# Designing a nanobody against YceD

The target was the large ribosomal RNA subunit accumulation protein YceD from Allopseudospirillum japonicum.

Target sequence: MFTEQLPLRVDPYKMAKAASEFQTSLSLADLTRVAELLTHTQGVLTLQLSFAIDPQGIRTISGHIQGEVEVLCQRCLQPMPWTLDSEFTWGIVHQDADAANLPRAYEPVVLEGEELELLPVLEDEVILSLPQAPYHKAGDCKLDLSQVHVEETASKAAPSKENPFSVLKKLKQKH

Starting nanobody (numbered sequentially, like the target): QVQLQESGGGLVQAGGSLRLSCAASGNIGSINWMGWYRQAPGKEREFVAAIIGDTLLLYADSVKGRFTISRDNAKNTVYLQMNSLKPEDTAVYYCASGAGRYWGQGTQVTVSS

Computed backbone of the complex, before any changes:
Amino acid sequence: MFTEQLPLRVDPYKMAKAASEFQTSLSLADLTRVAELLTHTQGVLTLQLSFAIDPQGIRTISGHIQGEVEVLCQRCLQPMPWTLDSEFTWGIVHQDADAANLPRAYEPVVLEGEELELLPVLEDEVILSLPQAPYHKAGDCKLDLSQVHVEETASKAAPSKENPFSVLKKLKQKH
Amino acid sequence: QVQLQESGGGLVQAGGSLRLSCAASGNIGSINWMGWYRQAPGKEREFVAAIIGDTLLLYADSVKGRFTISRDNAKNTVYLQMNSLKPEDTAVYYCASGAGRYWGQGTQVTVSS
């Protein structure tokens, strides 16, 4: 369901030999790890992928992810827009130790077996493109947290799952 | 594309209670930030309360201890329980998401002396 025009599992060697190219949409609702970092998941990201073999024989996947998402301002705790525009080149390796042999411009992707699951690697790329601590531009925050009481209740999630927003309460309390 | 529908407003005497609801519909995905604002006649719209995820709750100082925000993720609905109402709480209450990108139509709350 996530990428109806792009297979979720691909053979990157066959795709690189064919020089396959894709342009499709990724629904934010289907990016479950990314969704935990957003204030809502309505919308899509545009994805372009190109498979290739470079002059050194390395199988590569070049891509471009674009779109707009909404994240939580760490100063005022109000949603704010964030423009995603990430370009990447992945180099396929078969073990972590081989990553050191890639050109610096390539991000290593470890292929276990014959097929690559695209969703986890794409989600990693989107997460890396999100700001760690987003803030509105100076003067654009509309809520003064000094006049707001912040509470955190017990999470209903499993104990092993950290609430991604809980750190914000600590920042407000230090003012 | 996202539609927010408020309900639960009305007329109540001071000291009374009301419960507001906001249902989100449309192609909404997950909504992790929902909030309530209010606007009294002749005044600017002001922040009331918000819920972020399931557990982080924000309240304006003017409503702390009297209002409680909660949500039901299965219904994509957020609630505002308003207790110990005062005439100063009289306003149109708006549900919001997306930093004011998505607003409901508003529901009138009137608190009589």
């Amino acid at each position: 369901m996530f990428t109806e025009q792009l297979p979720l599992r691909v053979d990157p060697y066959k795709m690189a030999k064919a020089a396959s190219e894709f342009q499709t949409s990724l629904s934010l609702a289907d990016l479950t790890r990314v969704a935990e970092l957003l204030t809502h998941t309505q919308g899509v990201l545009t994805l372009q992928l190109s498979f290739a073999i470079d002059p050194q024989g390395i199988r590569t996947i070049s891509g471009h992810i674009q779109g707009e998402v909404e994240v939580l301002c760490q100063r005022c705790l109000q949603p704010m827009p964030w423009t995603l525009d990430s370009e990447f080149t992945w180099g396929i390796v078969h073990q972590d130790a081989d990553a050191a042999n890639l050109p610096r411009a390539y991000e290593p992707v470890v292929l276990e077996g014959e097929e690559l699951e695209l969703l986890p690697v794409l989600e990693d790329e989107v997460i890396l493109s999100l700001p760690q601590a987003p803030y509105h531009k100076a003067g654009d925050c509309k809520l003064d947290l000094s006049q707001v009481h912040v509470e955190e209740t017990a999470s209903k999630a499993a104990p092993s799952k950290e609430n991604p927003f809980s750190v914000l309460k600590k920042l407000k309390q230090k003012h | 594309q996202v539609q927010l529908q408020e309900s639960g407003g009305g007329l109540v005497q001071a000291g009374g209670s009301l419960r507001l609801s906001c249902a989100a519909s449309g192609n909404i995905g997950s909504i992790n930030w929902m909030g309530w604002y209010r606007q009294a006649p002749g005044k600017e719209r002001e922040f009331v309360a918000a819920i972020i995820g399931d557990t982080l709750l924000l309240y304006a100082d003017s409503v702390k201890g009297r209002f409680t925000i909660s949500r039901d993720n299965a219904k994509n609905t957020v609630y505002l329980q308003m207790n110990s109402l005062k005439p100063e709480d009289t306003a149109v209450y708006y549900c919001a998401s997306g930093a004011g990108r998505y607003w409901g139509q508003g529901t009138q709350v009137t608190v009589s002396s």

All structures and effects on binding were computational predictions, not measurements.

## CDR2 and the start of CDR1

The first candidate changed the starting nanobody, the initial template, by Leu56Asn. This CDR2 leucine had rested against target Phe165. Predicted binding was far weaker, and no reliable binding mode emerged. A polar amide was probably a poor substitute for a hydrocarbon beside an aromatic ring.

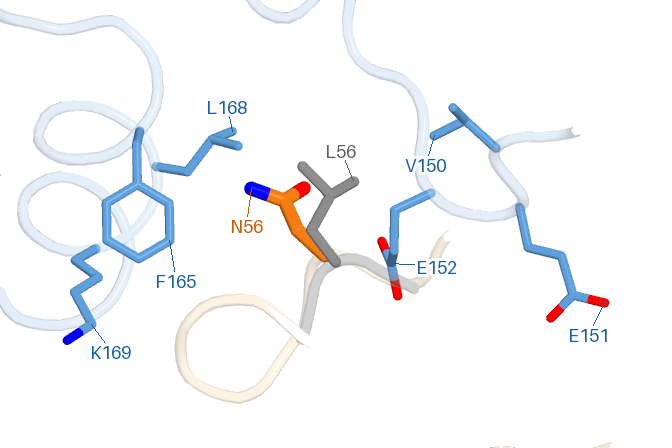
Leu56Asn near target Val150 and Phe165, with the old side chain gray, the new one orange and target residues blue. Only one of the repeated predictions is pictured each time, with dashes for its possible hydrogen bonds; the text counts only contacts that most of the models share.

Asn27Pro altered a CDR1 residue that only grazed target Gln42. The change was predicted to be tolerated, without benefit, and was not kept. Proline made a backbone hydrogen bond to that glutamine, apparently of little net value.

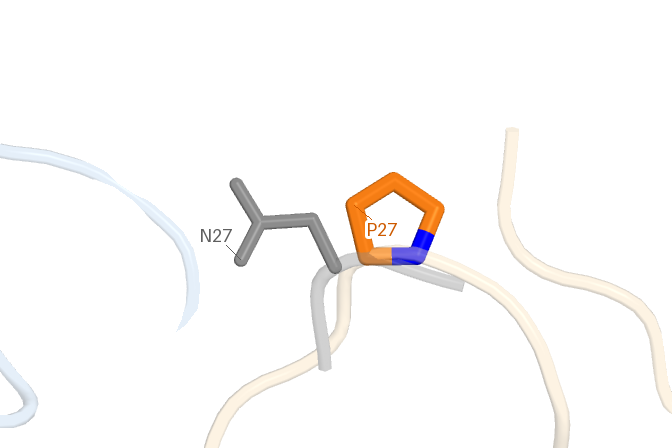
Asn27Pro, with no target residue close enough to draw.

Thr55Val replaced a hydroxyl with a methyl group. The threonine had paired with the backbone of target Thr153, packed against target Thr153 and Ser155, and hydrogen-bonded to target Asn163. Predicted affinity was essentially unchanged, so the template stood. Valine retained the backbone pairing and leaned on target Asn163, while binder Asp54 gained a backbone hydrogen bond to target Thr153. The hydroxyl seemed dispensable.

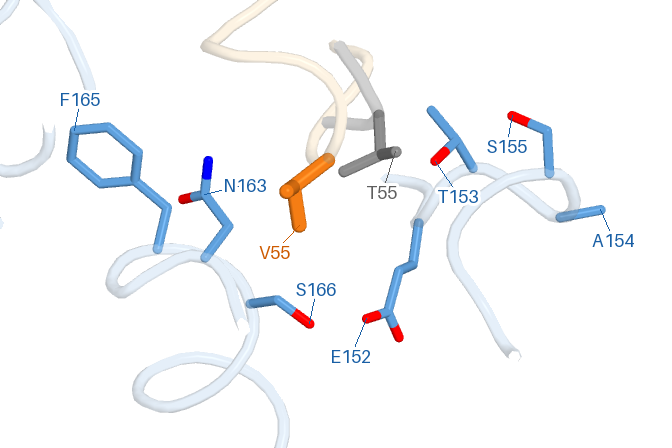
Thr55Val near target Thr153, Ser155 and Asn163.

Asn27Tyr revisited the residue at the edge of target Gln42. It was predicted to be advantageous and became the template. Tyrosine itself hardly touched the target, but binder Ile28 gained backbone hydrogen bonds to target Thr41 and Gln42, while binder Tyr102 lost its bond to the latter. The benefit may have come indirectly, through the seating of CDR1.

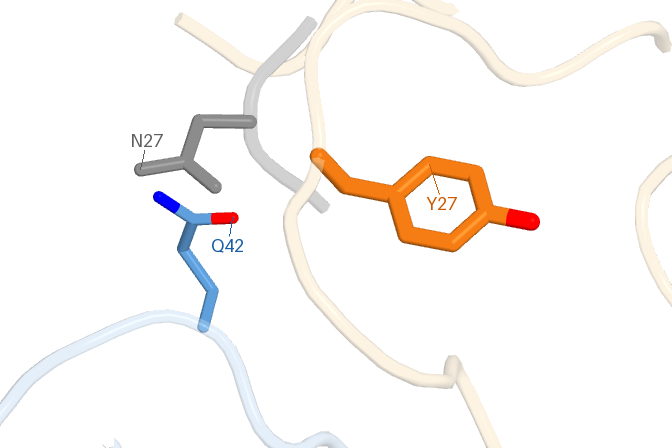
Asn27Tyr beside target Gln42.

## Around target Leu77 and Pro79

In Gly26Arg + Trp33Leu, the glycine had only skimmed target Gln42. The tryptophan had packed against target Thr39 and Pro79, paired with the backbone of the former and hydrogen-bonded to the backbone of target Leu77. The pair was predicted to destabilize the complex severely, leaving its arrangement uncertain. Leucine lacks the broad ring and NH donor of tryptophan, a plausible cause, though arginine could also have contributed.

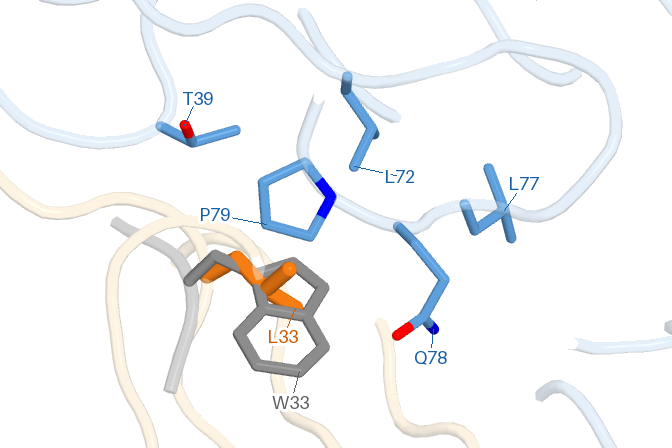
Trp33Leu, overlaid on the template's pose, near target Thr39, Leu77 and Pro79.

Ala99Lys lengthened a CDR3 residue that sat against target Pro79 and made a backbone hydrogen bond to target Glu70. Predicted affinity was much lower, with no dependable placement of the nanobody. Despite the nearby negative charge, there was probably too little room for lysine.

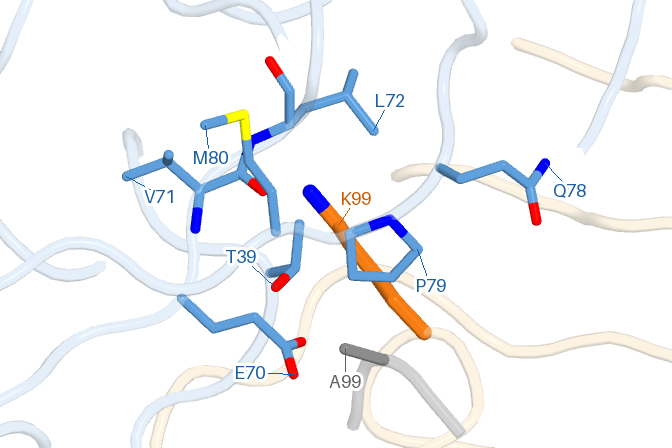
Ala99Lys, overlaid on the template's pose, near target Glu70 and Pro79.

Leu57Glu + Leu58Gly changed adjacent CDR2 residues. The first had paired with the backbone of target Glu151 and touched target Thr153; the second had packed against target Leu77 and Val148. This was predicted to be highly damaging, and the binding mode was unresolved. Glutamate may have repelled target Glu151, while glycine may have left a cavity and loosened the strand.

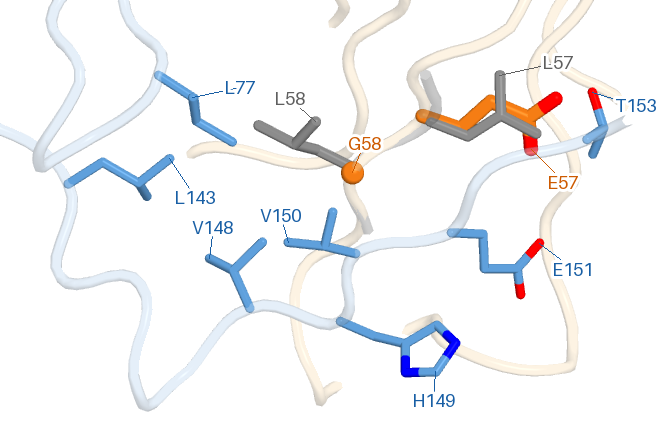
Leu57Glu + Leu58Gly, overlaid on the template's pose, near target Leu77, Val148 and Glu151.

## Around target Thr39 and Phe165

Gly26Ser + Leu56Gln involved two light contacts. In this template, the glycine brushed target Gln42, and the leucine brushed target Val150 to Glu152, Asn163 and Phe165. Predicted binding was much weaker, and no trustworthy complex emerged. The result echoed the earlier amide at binder position 56, although serine's share was unknown.

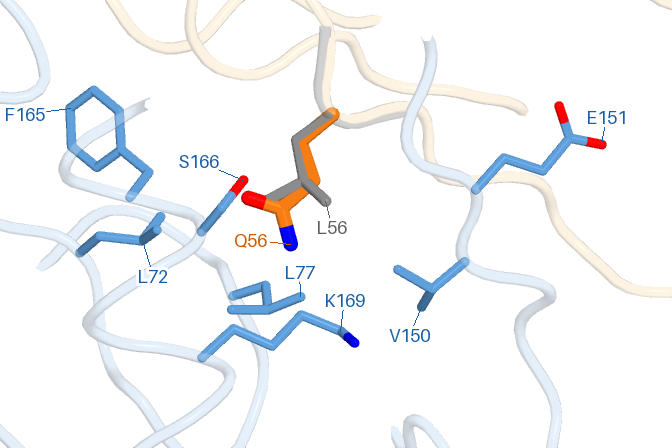
Leu56Gln, overlaid on the template's pose, near target Val150 and Phe165.

Next came Asn32Ser + Leu57Asn. Binder Asn32 had hydrogen-bonded to the backbones of target Ala35, Leu38 and Thr39 and packed against target Thr39 and Phe165, while binder Leu57 lay along target Glu151 and Thr153. The pair was predicted to destabilize the complex greatly, and its geometry could not be established. Serine was perhaps too short to bridge those backbone groups, and asparagine generally suits a strand less well than leucine does.

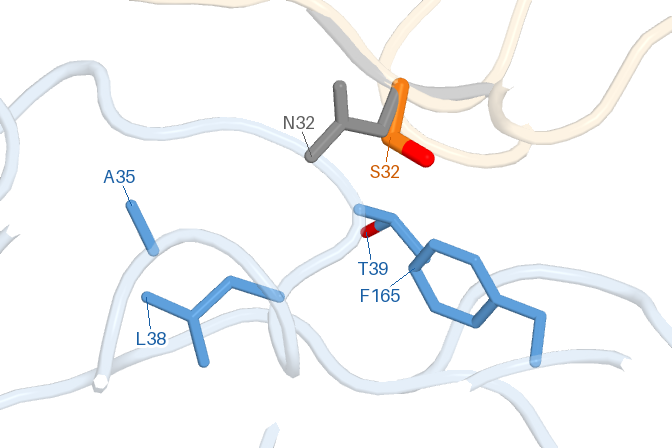
Asn32Ser, overlaid on the template's pose, near target Ala35, Leu38 and Thr39.

Ile31Tyr enlarged a residue in slight contact with target Thr39 and His40. The change was predicted to be severely damaging, with no convincing docked structure. The sparse original contacts did not explain this; the ring may have crowded the target or distorted CDR1.

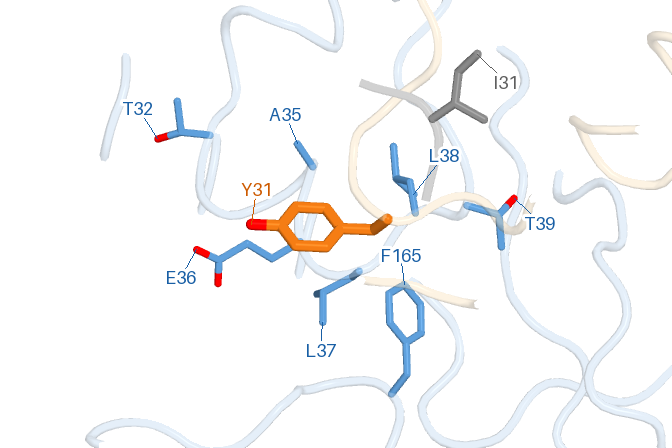
Ile31Tyr, overlaid on the template's pose, near target Ala35, Leu38 and Thr39.

Gly53Ala + Leu56His altered two residues that both lightly touched target Phe165. Predicted affinity was far lower. Alanine made no consistent contact, histidine lay against target Glu152 and Asn163, and binder Thr55 lost its packing on target Thr153. Either the more polar ring or the loss of glycine's flexibility could have disturbed CDR2.

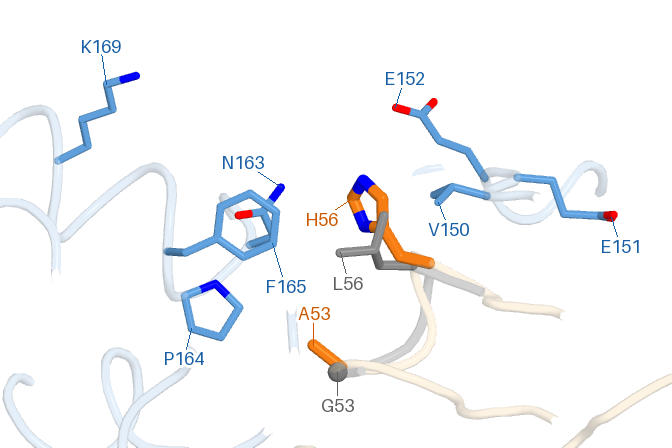
Gly53Ala + Leu56His near target Glu152, Asn163 and Phe165.

Tyr27Asn + Ile28Thr restored the original residue near target Gln42 and replaced the isoleucine whose backbone bonded to target Thr41 and Gln42. Predicted binding was weaker. Those bonds disappeared, as did the one from binder Asn32 to target Ala35. Undoing the tyrosine might alone have accounted for this, so threonine's effect remained unclear.

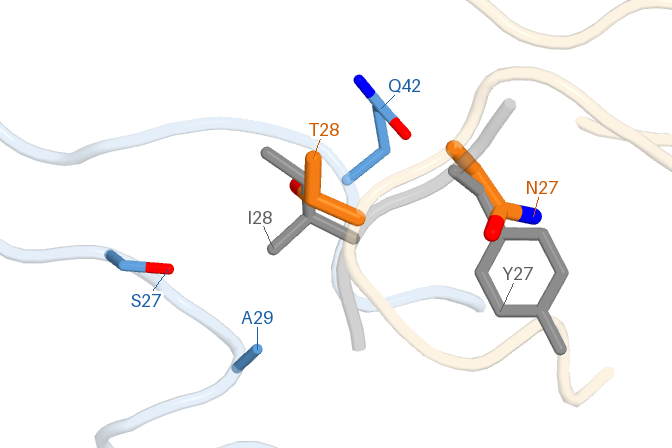
Tyr27Asn + Ile28Thr near target Ala29 and Gln42.

Asn32Phe + Leu58Trp put aromatic rings in place of the asparagine bonded to target Ala35, Leu38 and Thr39 and the leucine resting on target Leu77 and Val148. The combination was predicted to be very damaging, and the nanobody's position was uncertain. Phenylalanine cannot reproduce the amide's hydrogen bonds, and tryptophan may have overfilled the leucine's site.

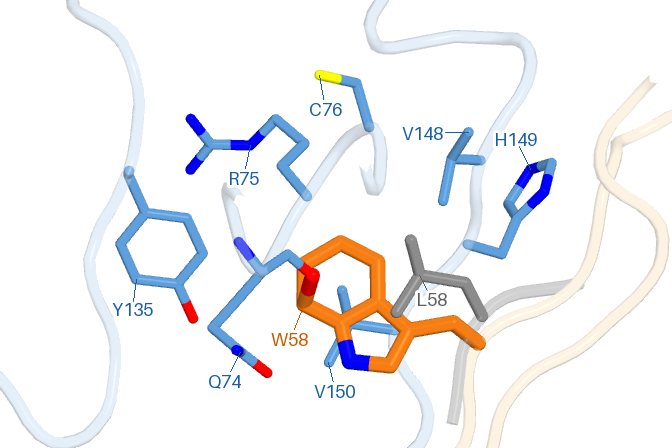
Leu58Trp near target Gln74, Arg75 and Val148.

Leu56Ile moved a branch point in the side chain bordering target Val150 and Phe165. Predicted affinity was lower, though isoleucine still packed against target Phe165. Hydrophobicity alone seemed insufficient: leucine's shape probably mattered too.

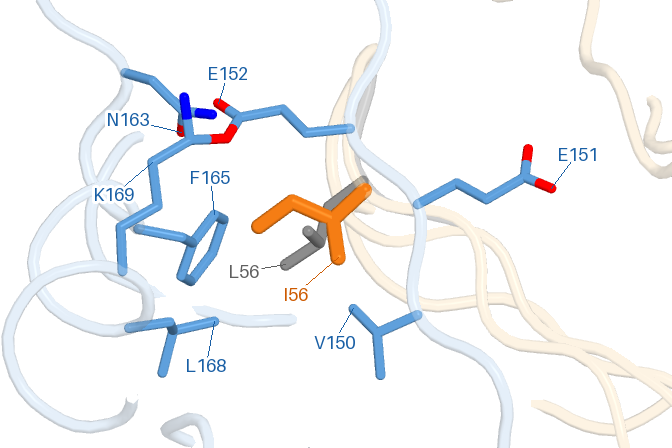
Leu56Ile near target Val150 and Phe165.

## Around target Thr41 and Glu70

Ile31Leu made the opposite exchange at the fringe of target Thr39 and His40. It was predicted to be tolerated, but offered no gain and was not adopted. Leucine's contacts stayed light, and binder Arg101 formed a salt bridge with target Glu70. Given the tyrosine result, this position appeared to prefer a medium-sized aliphatic residue.

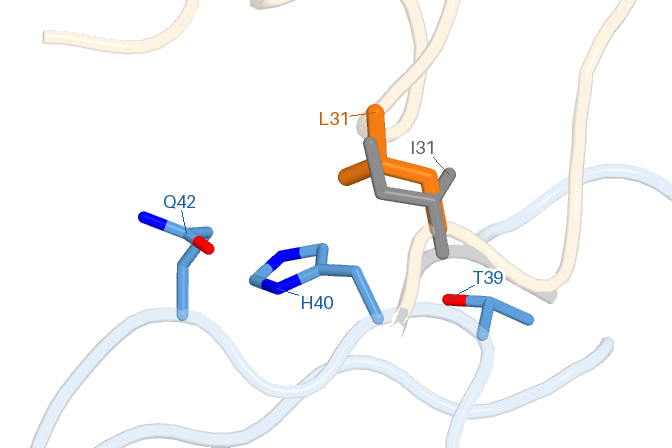
Ile31Leu near target Thr39, His40 and Gln42.

In Ser30Val + Arg101Asn, the serine had made backbone hydrogen bonds with target Thr41, while the template's arginine had no consistent target contact. The pair was predicted to stabilize the complex and became the template. Valine kept those bonds, added one to target Gln42 and packed against target Thr41. Asparagine hydrogen-bonded to target Glu70, and binder Ile28 settled against target Ala29. Added nonpolar packing and a short polar partner for the glutamate were both plausible contributors, but neither change was tried alone.

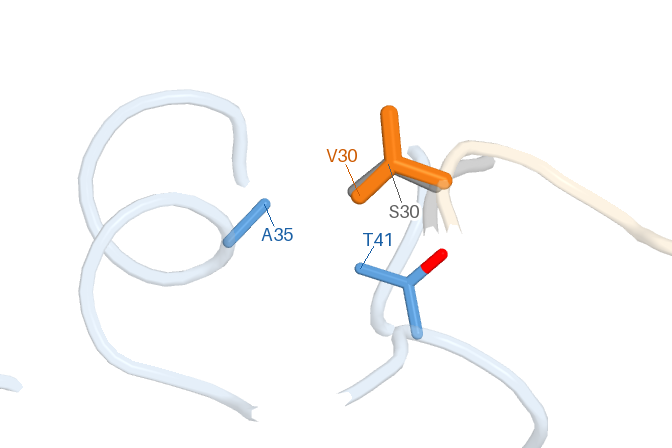
Ser30Val near target Ala35 and Thr41.

Trp33Arg + Ala99Asn changed two residues that both packed against target Pro79. The tryptophan also bonded to target Thr39 and Leu77, and the alanine to target Glu70. Predicted binding was far weaker, without a credible binding mode. Charged or polar groups probably suited the proline's nonpolar ring poorly, and asparagine, like lysine before it, may have been too large.

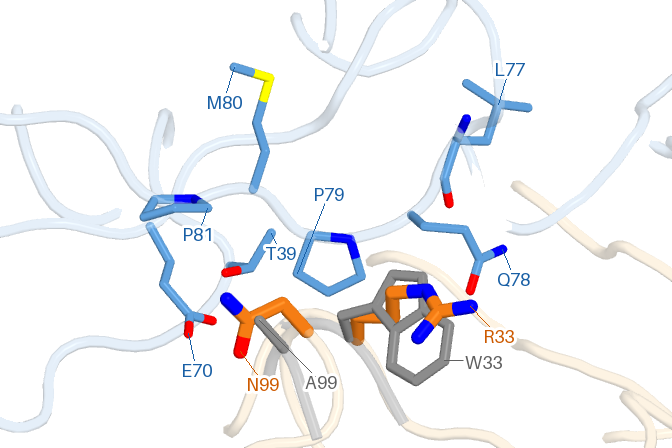
Trp33Arg + Ala99Asn, overlaid on the template's pose, near target Thr39, Glu70 and Pro79.

Gly29Val + Val30Ile added bulk where the glycine had skimmed target Ala29 and Thr41 and the valine had bonded to target Thr41 and Gln42. This was predicted to be damaging. Both new side chains packed against target Thr41, but binder position 30 lost its bond to target Gln42, and binder Ile28 lost its packing and backbone bonds. The extra bulk probably displaced the loop.

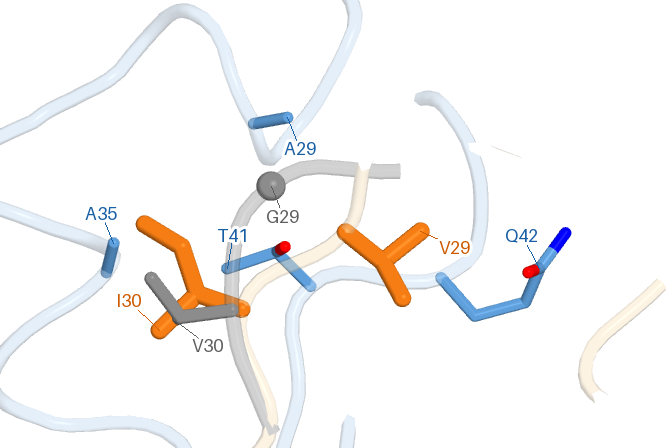
Gly29Val + Val30Ile near target Ala29, Thr41 and Gln42.

## The interface as a whole

The best design carried Asn27Tyr + Ser30Val + Arg101Asn. Its predicted binding was far stronger than that of the starting nanobody, although confidence in the modelled interface was only moderate.

Final sequence: QVQLQESGGGLVQAGGSLRLSCAASGYIGVINWMGWYRQAPGKEREFVAAIIGDTLLLYADSVKGRFTISRDNAKNTVYLQMNSLKPEDTAVYYCASGAGNYWGQGTQVTVSS

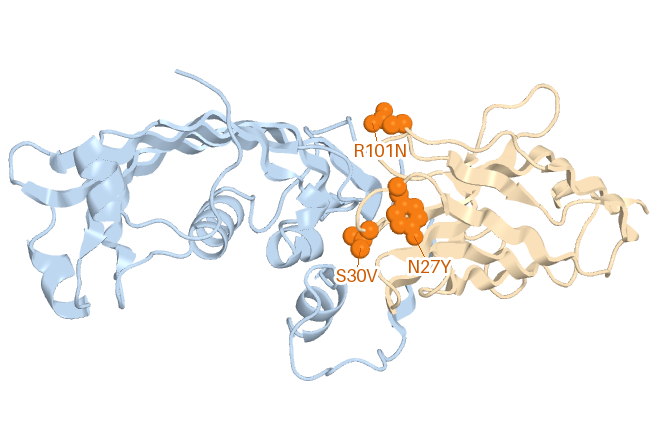
The final complex, with the target pale blue, the binder pale orange and the side chains that differ from the start as orange spheres.

The predictions favored a binder that paired with the target's backbone in two places: CDR1 along target Thr39 to Gln42, and binder residues 55 to 61 along target Gln147 to Thr153. In CDR1, they favored Tyr27, a flexible Gly29 followed by a compact Val30, isoleucine or leucine at 31, the amide of Asn32 and the ring of Trp33. In CDR2, they favored Leu56 beside target Phe165, Leu57 on the strand and Leu58 against target Leu77 and Val148, with threonine or valine at 55. In CDR3, they favored a small Ala99 against target Pro79 and Asn101 facing target Glu70. Support for binder positions 29, 30, 32, 33, 57, 58 and 101 came only from paired changes.

The predictions argued against polar residues or isoleucine at binder position 56, tyrosine at 31, long or polar side chains at 99, and added bulk that might pull CDR1 away from the target's backbone.